The target was the PTS system IIA component from Bacillus, possibly a single domain of it, and the binder was a minibinder of 81 residues. Every structure and every outcome described here was computed by a model, and none was measured in an experiment.

Target sequence: MDILILSHAGVANGLKKAAQMILGEQKNLHALELTEENGITYFSDQLQEFLERWSENQSNKLLIFADLKGGTPFNQAVFWASKLKLNQRISIISGVNLPIVIEAIYCNQEKSLEELSKDLIEGAKNGIDIPEMEIDSVNALDE

Starting binder sequence: SAQIEADIRATAILKENAEKYLALVKANPKRFAEVSIDDIETFISAAKEYLANAYEPNGEDLLDKVFDAFEIYMESISGAQ

The two are predicted to dock like this:
């Protein structure tokens, strides 16, 4: 299974670097960024080229993480998966964070993409929290 | 079919995102002065027509129009969206 992170400038490469700092080099972890310098057409062409090359191994599956729901990287992923008829082999998840990338690298590849995606989304949300605070005096003062 | 259902879902997702973006563009004309409202509306219209007729004999032709209109819409917006 391959993992592709799609984002605006800085985010996907940053997440890839951080995940590899923690877990070591990951050959199946990829990043592609939309930048102002290269624009949408270059990003779209690079995404198409990646998906076409990736799709040659028909047994392979792909997790795509996008930085922003409804942003250009996300919409381009939805578009190309449909246009290339790859929908059944690809899962697209928005709102990427470092916890979801790390968990995806560890994931049990015997699960379906649908089941895996549900588990990854749960884990990503659980990775967003505040530190537990002991508010020992606030409620006591109100009593 | 599974493929038609996947194409319906993808088209619906892209249409909903385009509708939200169109509302933002219309509400902020100075910020989005370079964005083509016509290209966004053309895409939304093509998407609606496909979604209403996805299982008809011409459904595949309508989907091709959705994809063509989407590419034009993407070219008309700034890359940072």
């Amino acid at each position: 299974m391959d993992i592709l992170i799609l984002s605006h400038a800085g985010v996907a490469n940053g997440l890839k670097k951080a995940a590899q700092m923690i877990l070591g080099e990951q050959k199946n972890l990829h990043a592609l960024e939309l930048t102002e310098e290269n624009g949408i057409t270059y990003f779209s062409d690079q995404l198409q080229e990646f998906l076409e090359r990736w799709s040659e191994n028909q047994s392979n599956k792909l997790l795509i993480f996008a930085d922003l729901k409804g942003g250009t990287p996300f919409n381009q992923a939805v578009f190309w998966a449909s246009k290339l008829k790859l929908n059944q082999r690809i899962s697209i998840i928005s709102g990427v964070n470092l916890p979801i990338v790390i968990e995806a690298i560890y994931c049990n590849q015997e699960k379906s993409l649908e089941e895996l995606s549900k588990d990854l989304i749960e884990g990503a949300k659980n990775g967003i929290d505040i530190p537990e605070m002991e508010i020992d005096s606030v409620n006591a003062l109100d009593e | 079919s599974a493929q038609i259902e996947a194409d319906i879902r993808a088209t619906a997702i892209l249409k909903e995102n385009a509708e939200k973006y169109l509302a933002l563009v219309k509400a902020n004309p100075k910020r989005f002065a370079e964005v083509s409202i016509d290209d966004i509306e053309t895409f939304i219209s093509a998407a609606k027509e496909y979604l209403a007729n996805a299982y008809e004999p011409n459904g595949e032709d309508l989907l091709d129009k959705v994809f063509d209109a989407f590419e034009i819409y993407m070219e008309s917006i700034s890359g940072a969206q």

The site on the target was made mostly of helical residues, among them F74, N75, V78, F79, S82 and K83, with N87 beside them. The loop residues G70, G71 and K85 and the strand residues H8 and L34 lay around these. It therefore offered an apolar patch, centred on F74, V78 and F79, with polar and positively charged groups at its edge. The starting binder covered it with two helices. From helix 1, I13 and L14 lay against the apolar patch, N17 hydrogen-bonded to target N75, and D7 formed a salt bridge with target K85. Q3 and A6 sat near target N87. From helix 3, F67, F70 and E71 met target F79, and I77 reached target I40.

Trial 1 tested the replacement F67Y. In helix 3 of the binder, F67 lay against target F79, S82 and K83 through apolar contact alone. The tyrosine design was more likely to bind, by the model, and became the best design so far. Y67 kept all three contacts and added side-chain hydrogen bonds to S82, to the backbone of S82 and to K85. The likely reason is that the added hydroxyl gave the ring polar partners at the edge of the patch, at no cost to its packing.

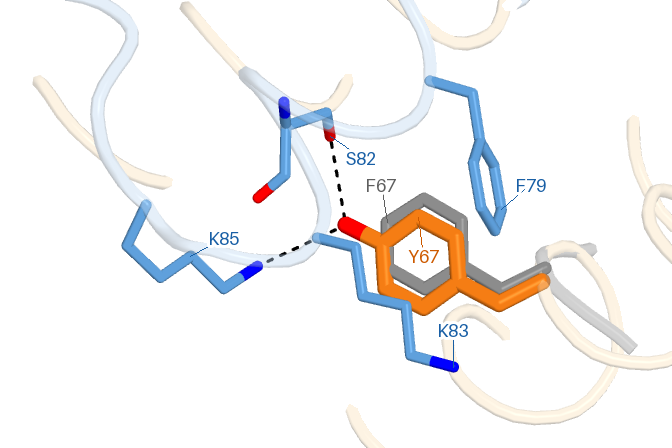
F67Y on the binder, with the old side chain in gray, the new one in orange and target residues F79, S82, K83 and K85 in blue. Each close-up shows one of several predicted models, with close polar atoms joined by dashes; some don't hold up in repeat predictions, and the text doesn't count them.

Trial 2 combined F70L with G79A. F70, in helix 3, lay against target N75 and F79, while G79, in the C-terminal loop, hydrogen-bonded through its backbone to target H8. The pair was expected to reduce affinity by a large margin, and the best design so far was kept. L70 still met F79 but no longer N75; A79 lost the bond to H8 and rested on L34 and E36 instead. A smaller side chain without an aromatic ring probably filled the space beside F79 less well, though the two replacements were not separated.

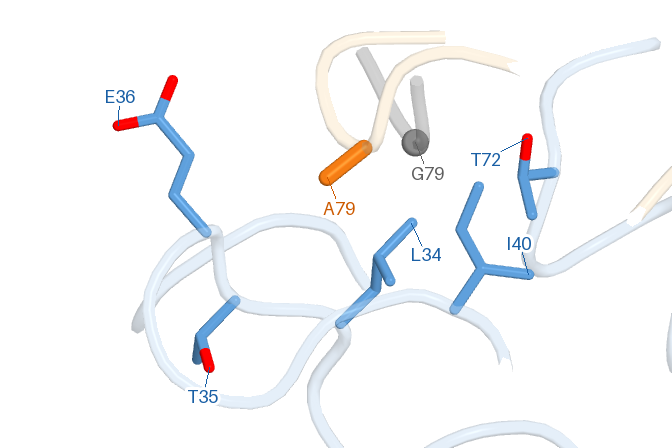
G79A on the binder, near target residues L34, T35, E36, I40 and T72.

Trial 3 combined D7M with Q81Y. D7 hydrogen-bonded to target S82 and formed the salt bridge with target K85. Q81, the last residue, bonded through its backbone to H8 and through its side chain to the backbone of G70. This design was less likely to bind, by the model, and was not carried forward. M7 kept only apolar contact with K85, whereas Y81 gained contacts with L68, G70, G71 and T72. Elsewhere, Q3 lost its bond to N87, and Y67 lost its contact with S82 and its bond to that residue's backbone. The loss of a negative charge facing a lysine is a plausible cause, since the new contacts at Y81 did not make up for the change.

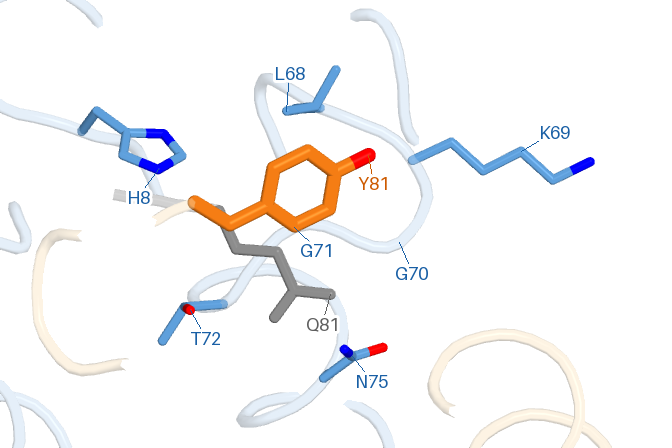
Q81Y on the binder, near target residues H8, L68, K69, G70, G71, T72 and N75.

Trial 4 combined L24K with M74Q. L24, far along helix 1, had no steady contact with the target, and M74, near the end of helix 3, only grazed I40, T72 and Q76. The pair was expected to enhance affinity, and both replacements were carried forward. Q74 settled against I40 and hydrogen-bonded to Q76, and Q81 gained a bond to N75. K24 still touched nothing on the target. An amide that can pair with the polar Q76 may account for the gain, but a contribution from K24 cannot be excluded.

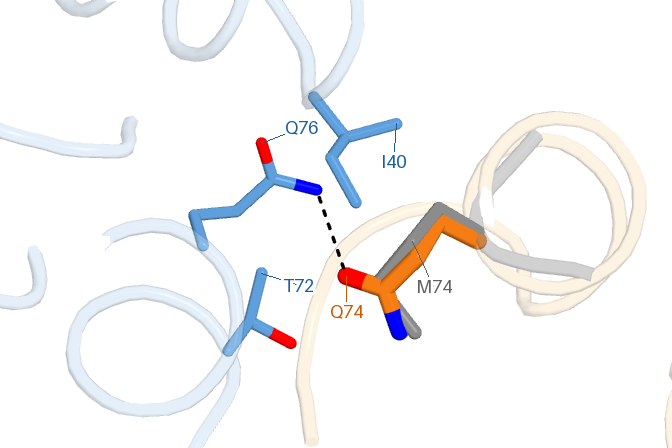
M74Q on the binder, near target residues I40, T72 and Q76.

Trial 5 tested R9K. R9, in helix 1, made no steady contact with the target. The outcome was essentially unchanged, so the arginine stayed. K9 made no contact either, and since both side chains are positively charged, little difference would be anticipated.

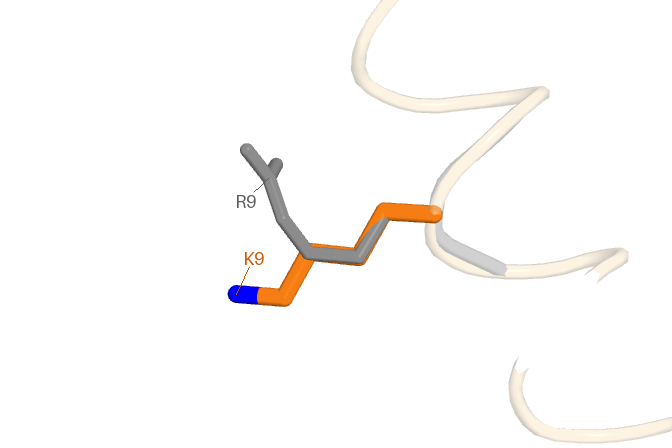
R9K on the binder, with no target residue close enough to be drawn.

Trial 6 combined F32Y with I77V. F32 sat in a loop away from the target, and I77, in helix 3, was by now only in marginal contact with T72. By the model, the new design was about as likely to bind as the best design so far, which was retained. Y32 remained clear of the target and V77 kept the same marginal contact. Nearby, S78 gained contact with I40 and a backbone bond to T72, while the backbone bond to H8 passed from Q81 to G79. Valine is only slightly smaller than isoleucine and equally apolar, which fits the flat result.

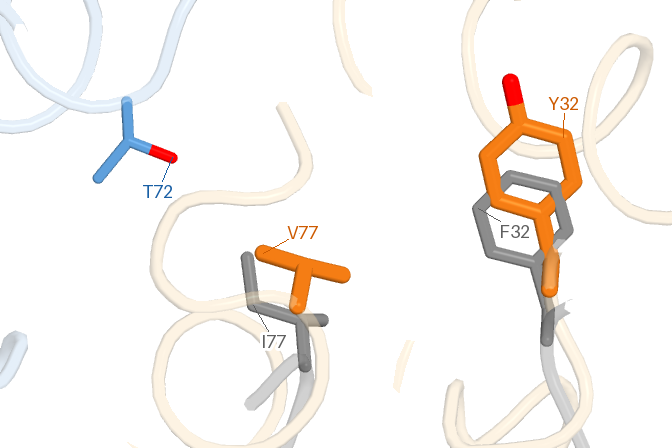
I77V and F32Y on the binder, with target residue T72.

Trial 7 combined N17S with Q74H. N17, in helix 1, touched G70 and N75 and hydrogen-bonded to N75; Q74 had the contacts gained in trial 4. No clear change in affinity was expected, and neither replacement was kept. S17 retained the bond to N75 but lost the contact with G70. H74 retained the bond to Q76 and exchanged I40 for T72, and I13 gained contact with F74. Both new side chains were polar and preserved the main hydrogen bonds, which probably explains the tie.

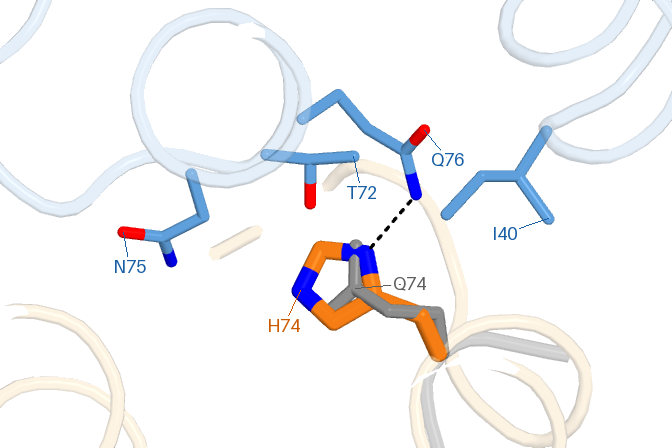
Q74H on the binder, near target residues I40, T72, N75 and Q76.

Trial 8 combined E16D with E34K. Neither E16, in helix 1, nor E34, in a loop, had a steady contact with the target. The prediction was level with the best design so far, which stood. D16 and K34 also touched nothing, so even the reversal of charge at position 34 appeared to matter little at that distance.

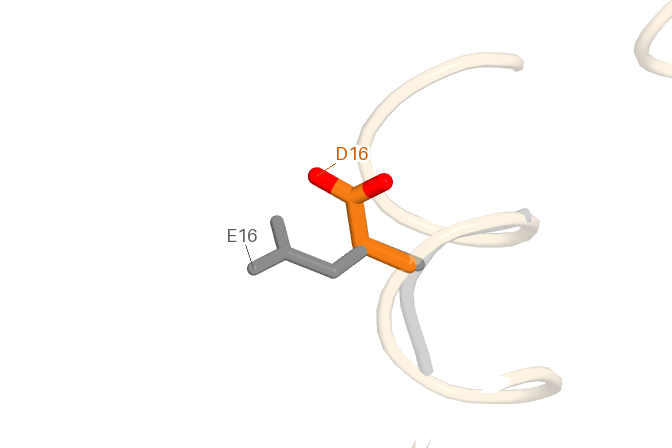
E16D on the binder, with no target residue close enough to be drawn.

Trial 9 combined L63D with E75L, both in helix 3. L63 just reached target K85, and E75 just reached I40 and T41. The design was less likely to bind, by the model, and was set aside. D63 lost the slight contact with K85, while L75 kept the same slight contacts as the glutamate. Changes this small do not explain the decline, and the trial does not show which replacement caused it.

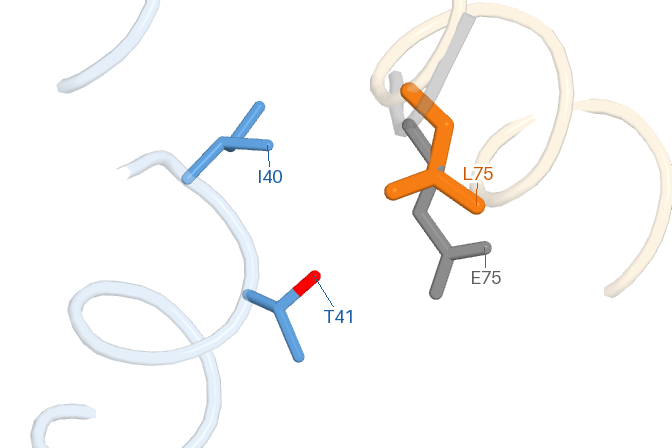
E75L on the binder, near target residues I40 and T41.

Trial 10 tested A10K. A10, on helix 1, came only lightly against target V78 and S82. Affinity was expected to fall greatly, and the alanine was kept. K10 pressed against V78, S82 and N87, yet the bonds from Q3 to N87 and from Y67 to K85 disappeared. A long, charged side chain was probably too bulky for this close-fitting position, and its extra contacts came at the expense of better ones.

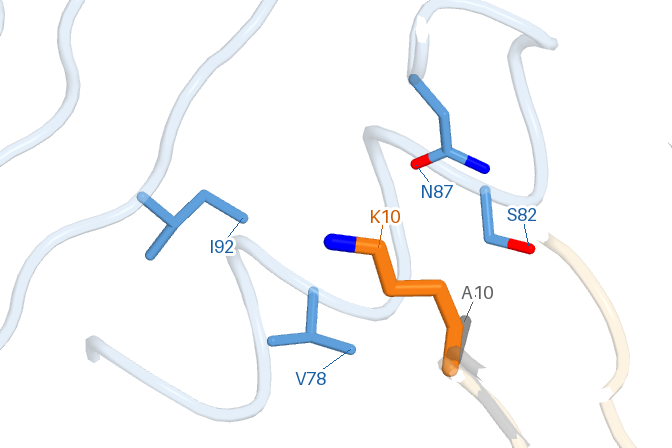
A10K on the binder, near target residues V78, S82, N87 and I92.

Trial 11 combined N58D with I77V. N58 lay in a loop without target contact, and I77 again only skimmed T72. The model separated this design from the best so far by no meaningful amount, and the latter was kept. D58 touched nothing and V77 behaved as before. F70 gained Q76, and S78 gained I40 and a backbone bond to T72, but Q3 lost its bond to N87 and Q81 lost its backbone bonds to H8 and T72. These gains and losses may simply have offset one another.

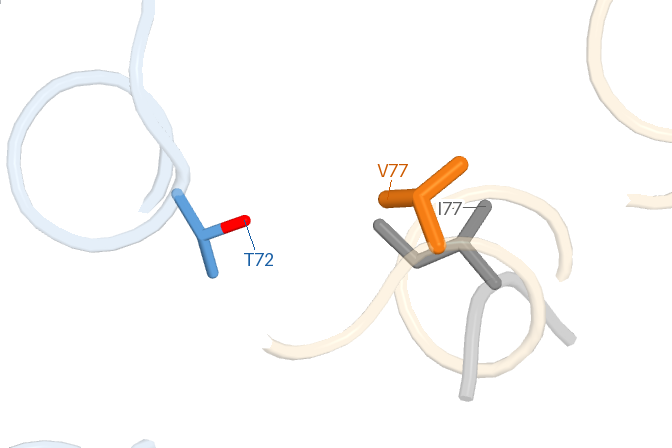
I77V on the binder, with target residue T72.

Trial 12 combined E16D with D64E. Both positions, in helices 1 and 3, were free of target contact. The predicted affinity was again about the same, and neither replacement was adopted. D16 and E64 made no contacts, and each kept its negative charge, so a neutral result is unsurprising.

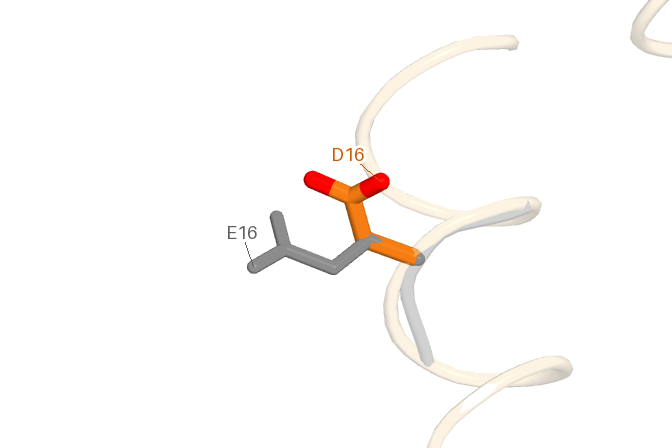
E16D on the binder, with no target residue close enough to be drawn.

Trial 13 combined L14T with E71F. L14, in helix 1, lay against target N75, V78 and F79; E71, in helix 3, met F79 and formed a salt bridge with K83. The design was far less likely to bind, by the model, and was rejected. T14 held only V78, and F71 lost both F79 and K83, coming no closer than a light touch on S44. Y67 also lost its bond to K85. The loss of apolar contact at 14 and of a charge pair at 71 could each have contributed.

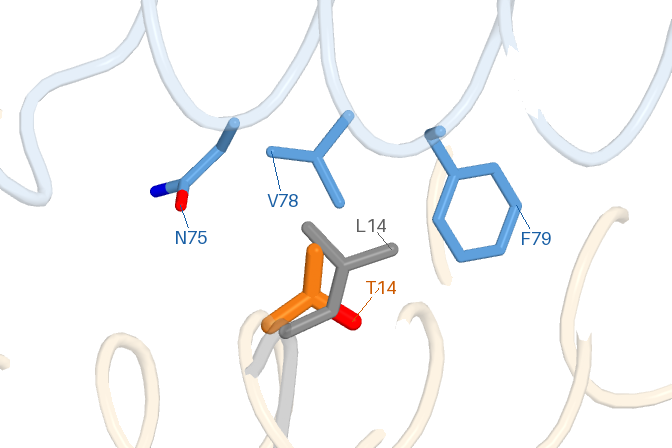
L14T on the binder, near target residues N75, V78 and F79.

Trial 14 tested D64E alone. D64 had no steady contact with the target. The result was indistinguishable from the best design so far, which was left as it was. E64 had no contact either, and the charge was unchanged.

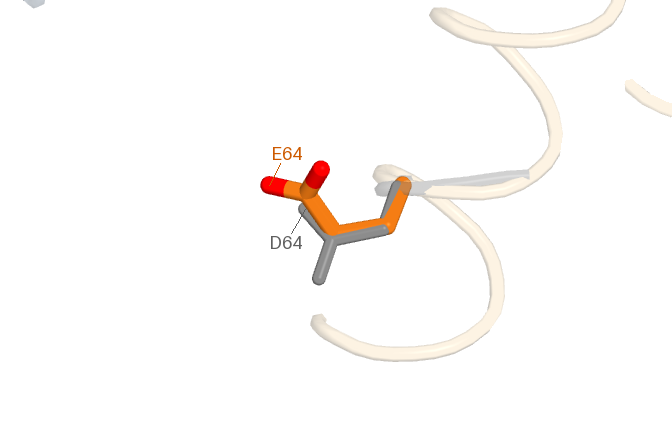
D64E on the binder, with no target residue close enough to be drawn.

Trial 15 combined A10S with Q81S. A10 had its light contact with V78 and S82. Q81 touched G71, hydrogen-bonded to N75 through its side chain, and bonded to H8 and T72 through its backbone. Affinity was expected to stay about the same, and the best design so far was not replaced. S10 gained a bond to N87, but S81 lost every steady contact, and D7 lost its bond to S82. Serine is small enough to fit where lysine did poorly, and its new bond may have offset part of the loss at the C-terminus.

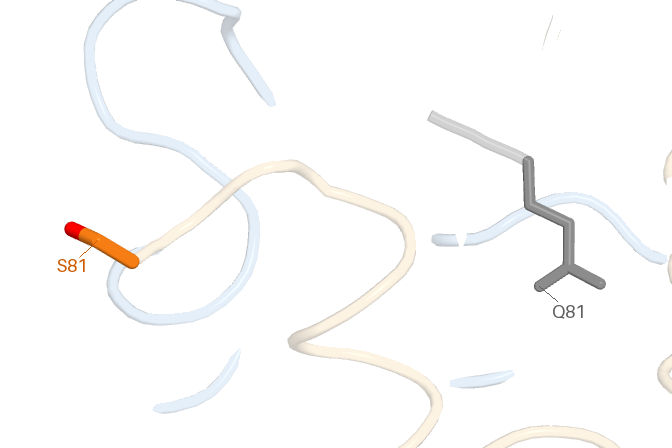
Q81S, with the old binder laid onto the new pose and no target residue close enough to be drawn.

Trial 16 combined Q3N with G79W. Q3, near the start of helix 1, touched K85 and hydrogen-bonded to N87, and G79 lay lightly near L34, I40 and T72. The outcome was once more about the same, and neither replacement was kept. N3 and W79 made no steady contact; I77 gained I40 while Q74 lost it. The shorter asparagine probably could not reach as far, but the prediction did not suffer for it.

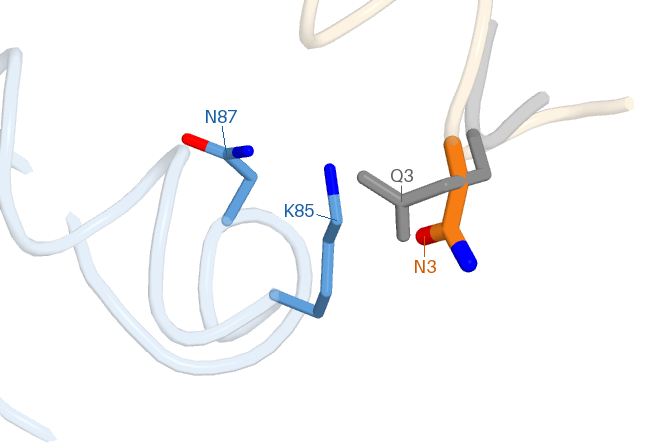
Q3N on the binder, near target residues K85 and N87.

Trial 17 combined L14I with Y73I. L14 held N75, V78 and F79, and Y73, in helix 3, just reached N75. The pair was expected to reduce affinity severely, and the best design so far remained in place. I14 kept V78 but lost N75 and F79, the same losses seen with threonine, and I73 touched nothing. Isoleucine is as apolar as leucine, so the different shape of its side chain is the likelier problem at 14, although Y73I may have contributed.

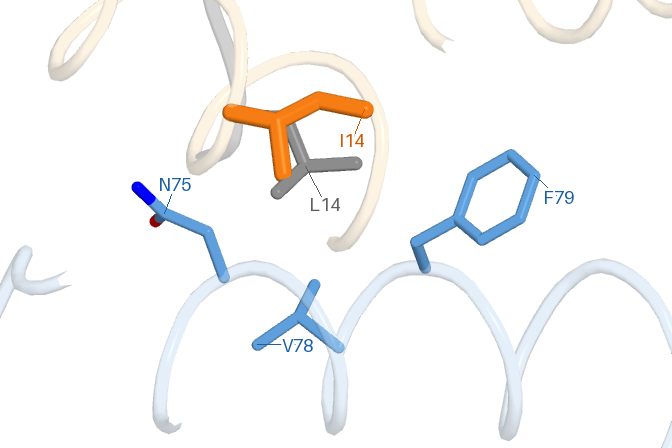
L14I on the binder, near target residues N75, V78 and F79.

The overall best was therefore the design from trial 4, which carried F67Y, L24K and M74Q and was far more likely to bind than the starting design, by the model.

Final binder sequence: SAQIEADIRATAILKENAEKYLAKVKANPKRFAEVSIDDIETFISAAKEYLANAYEPNGEDLLDKVYDAFEIYQESISGAQ

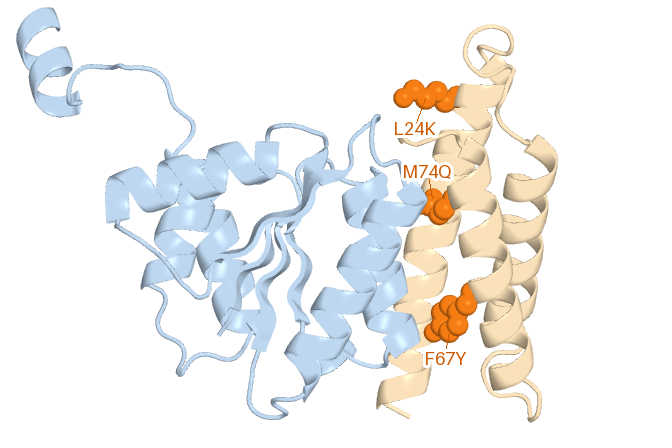
The whole final complex, with the target in pale blue, the binder in pale orange and the side chains that differ from the start shown as orange spheres.

Taken together, the predictions favor a binder that meets the patch around target V78 and F79 with closely fitted apolar and aromatic side chains. Position 14 appears to need leucine, since both designs that replaced it fell far behind, though each carried a second replacement. Position 67 favors tyrosine, which combines a ring against F79 with hydrogen bonds to S82 and K85; this is the clearest gain, because it was tested alone. Phenylalanine at 70 is best kept, with the reservation that F70L was tried only alongside G79A.

Around this patch, the predictions favor side chains that answer the target's polar and positive groups. An acid at 7 facing K85 and another at 71 facing K83 are sensible choices, although neither was tested in isolation. A polar side chain at 74 that can bond to Q76 is also favored, and glutamine and histidine both managed this. Position 10 should stay small: lysine alone was strongly unfavorable, while serine was tolerated in combination. Positions 3, 17 and 81 were more forgiving, as contacts there could be lost with little predicted cost, except that Q81Y appeared in a weaker pair. Replacements away from the interface, at 9, 16 and 64, changed little. What to avoid, then, is bulk at position 10, the loss of leucine at 14, and the surrender of charge pairs to the target's lysines for extra apolar contact.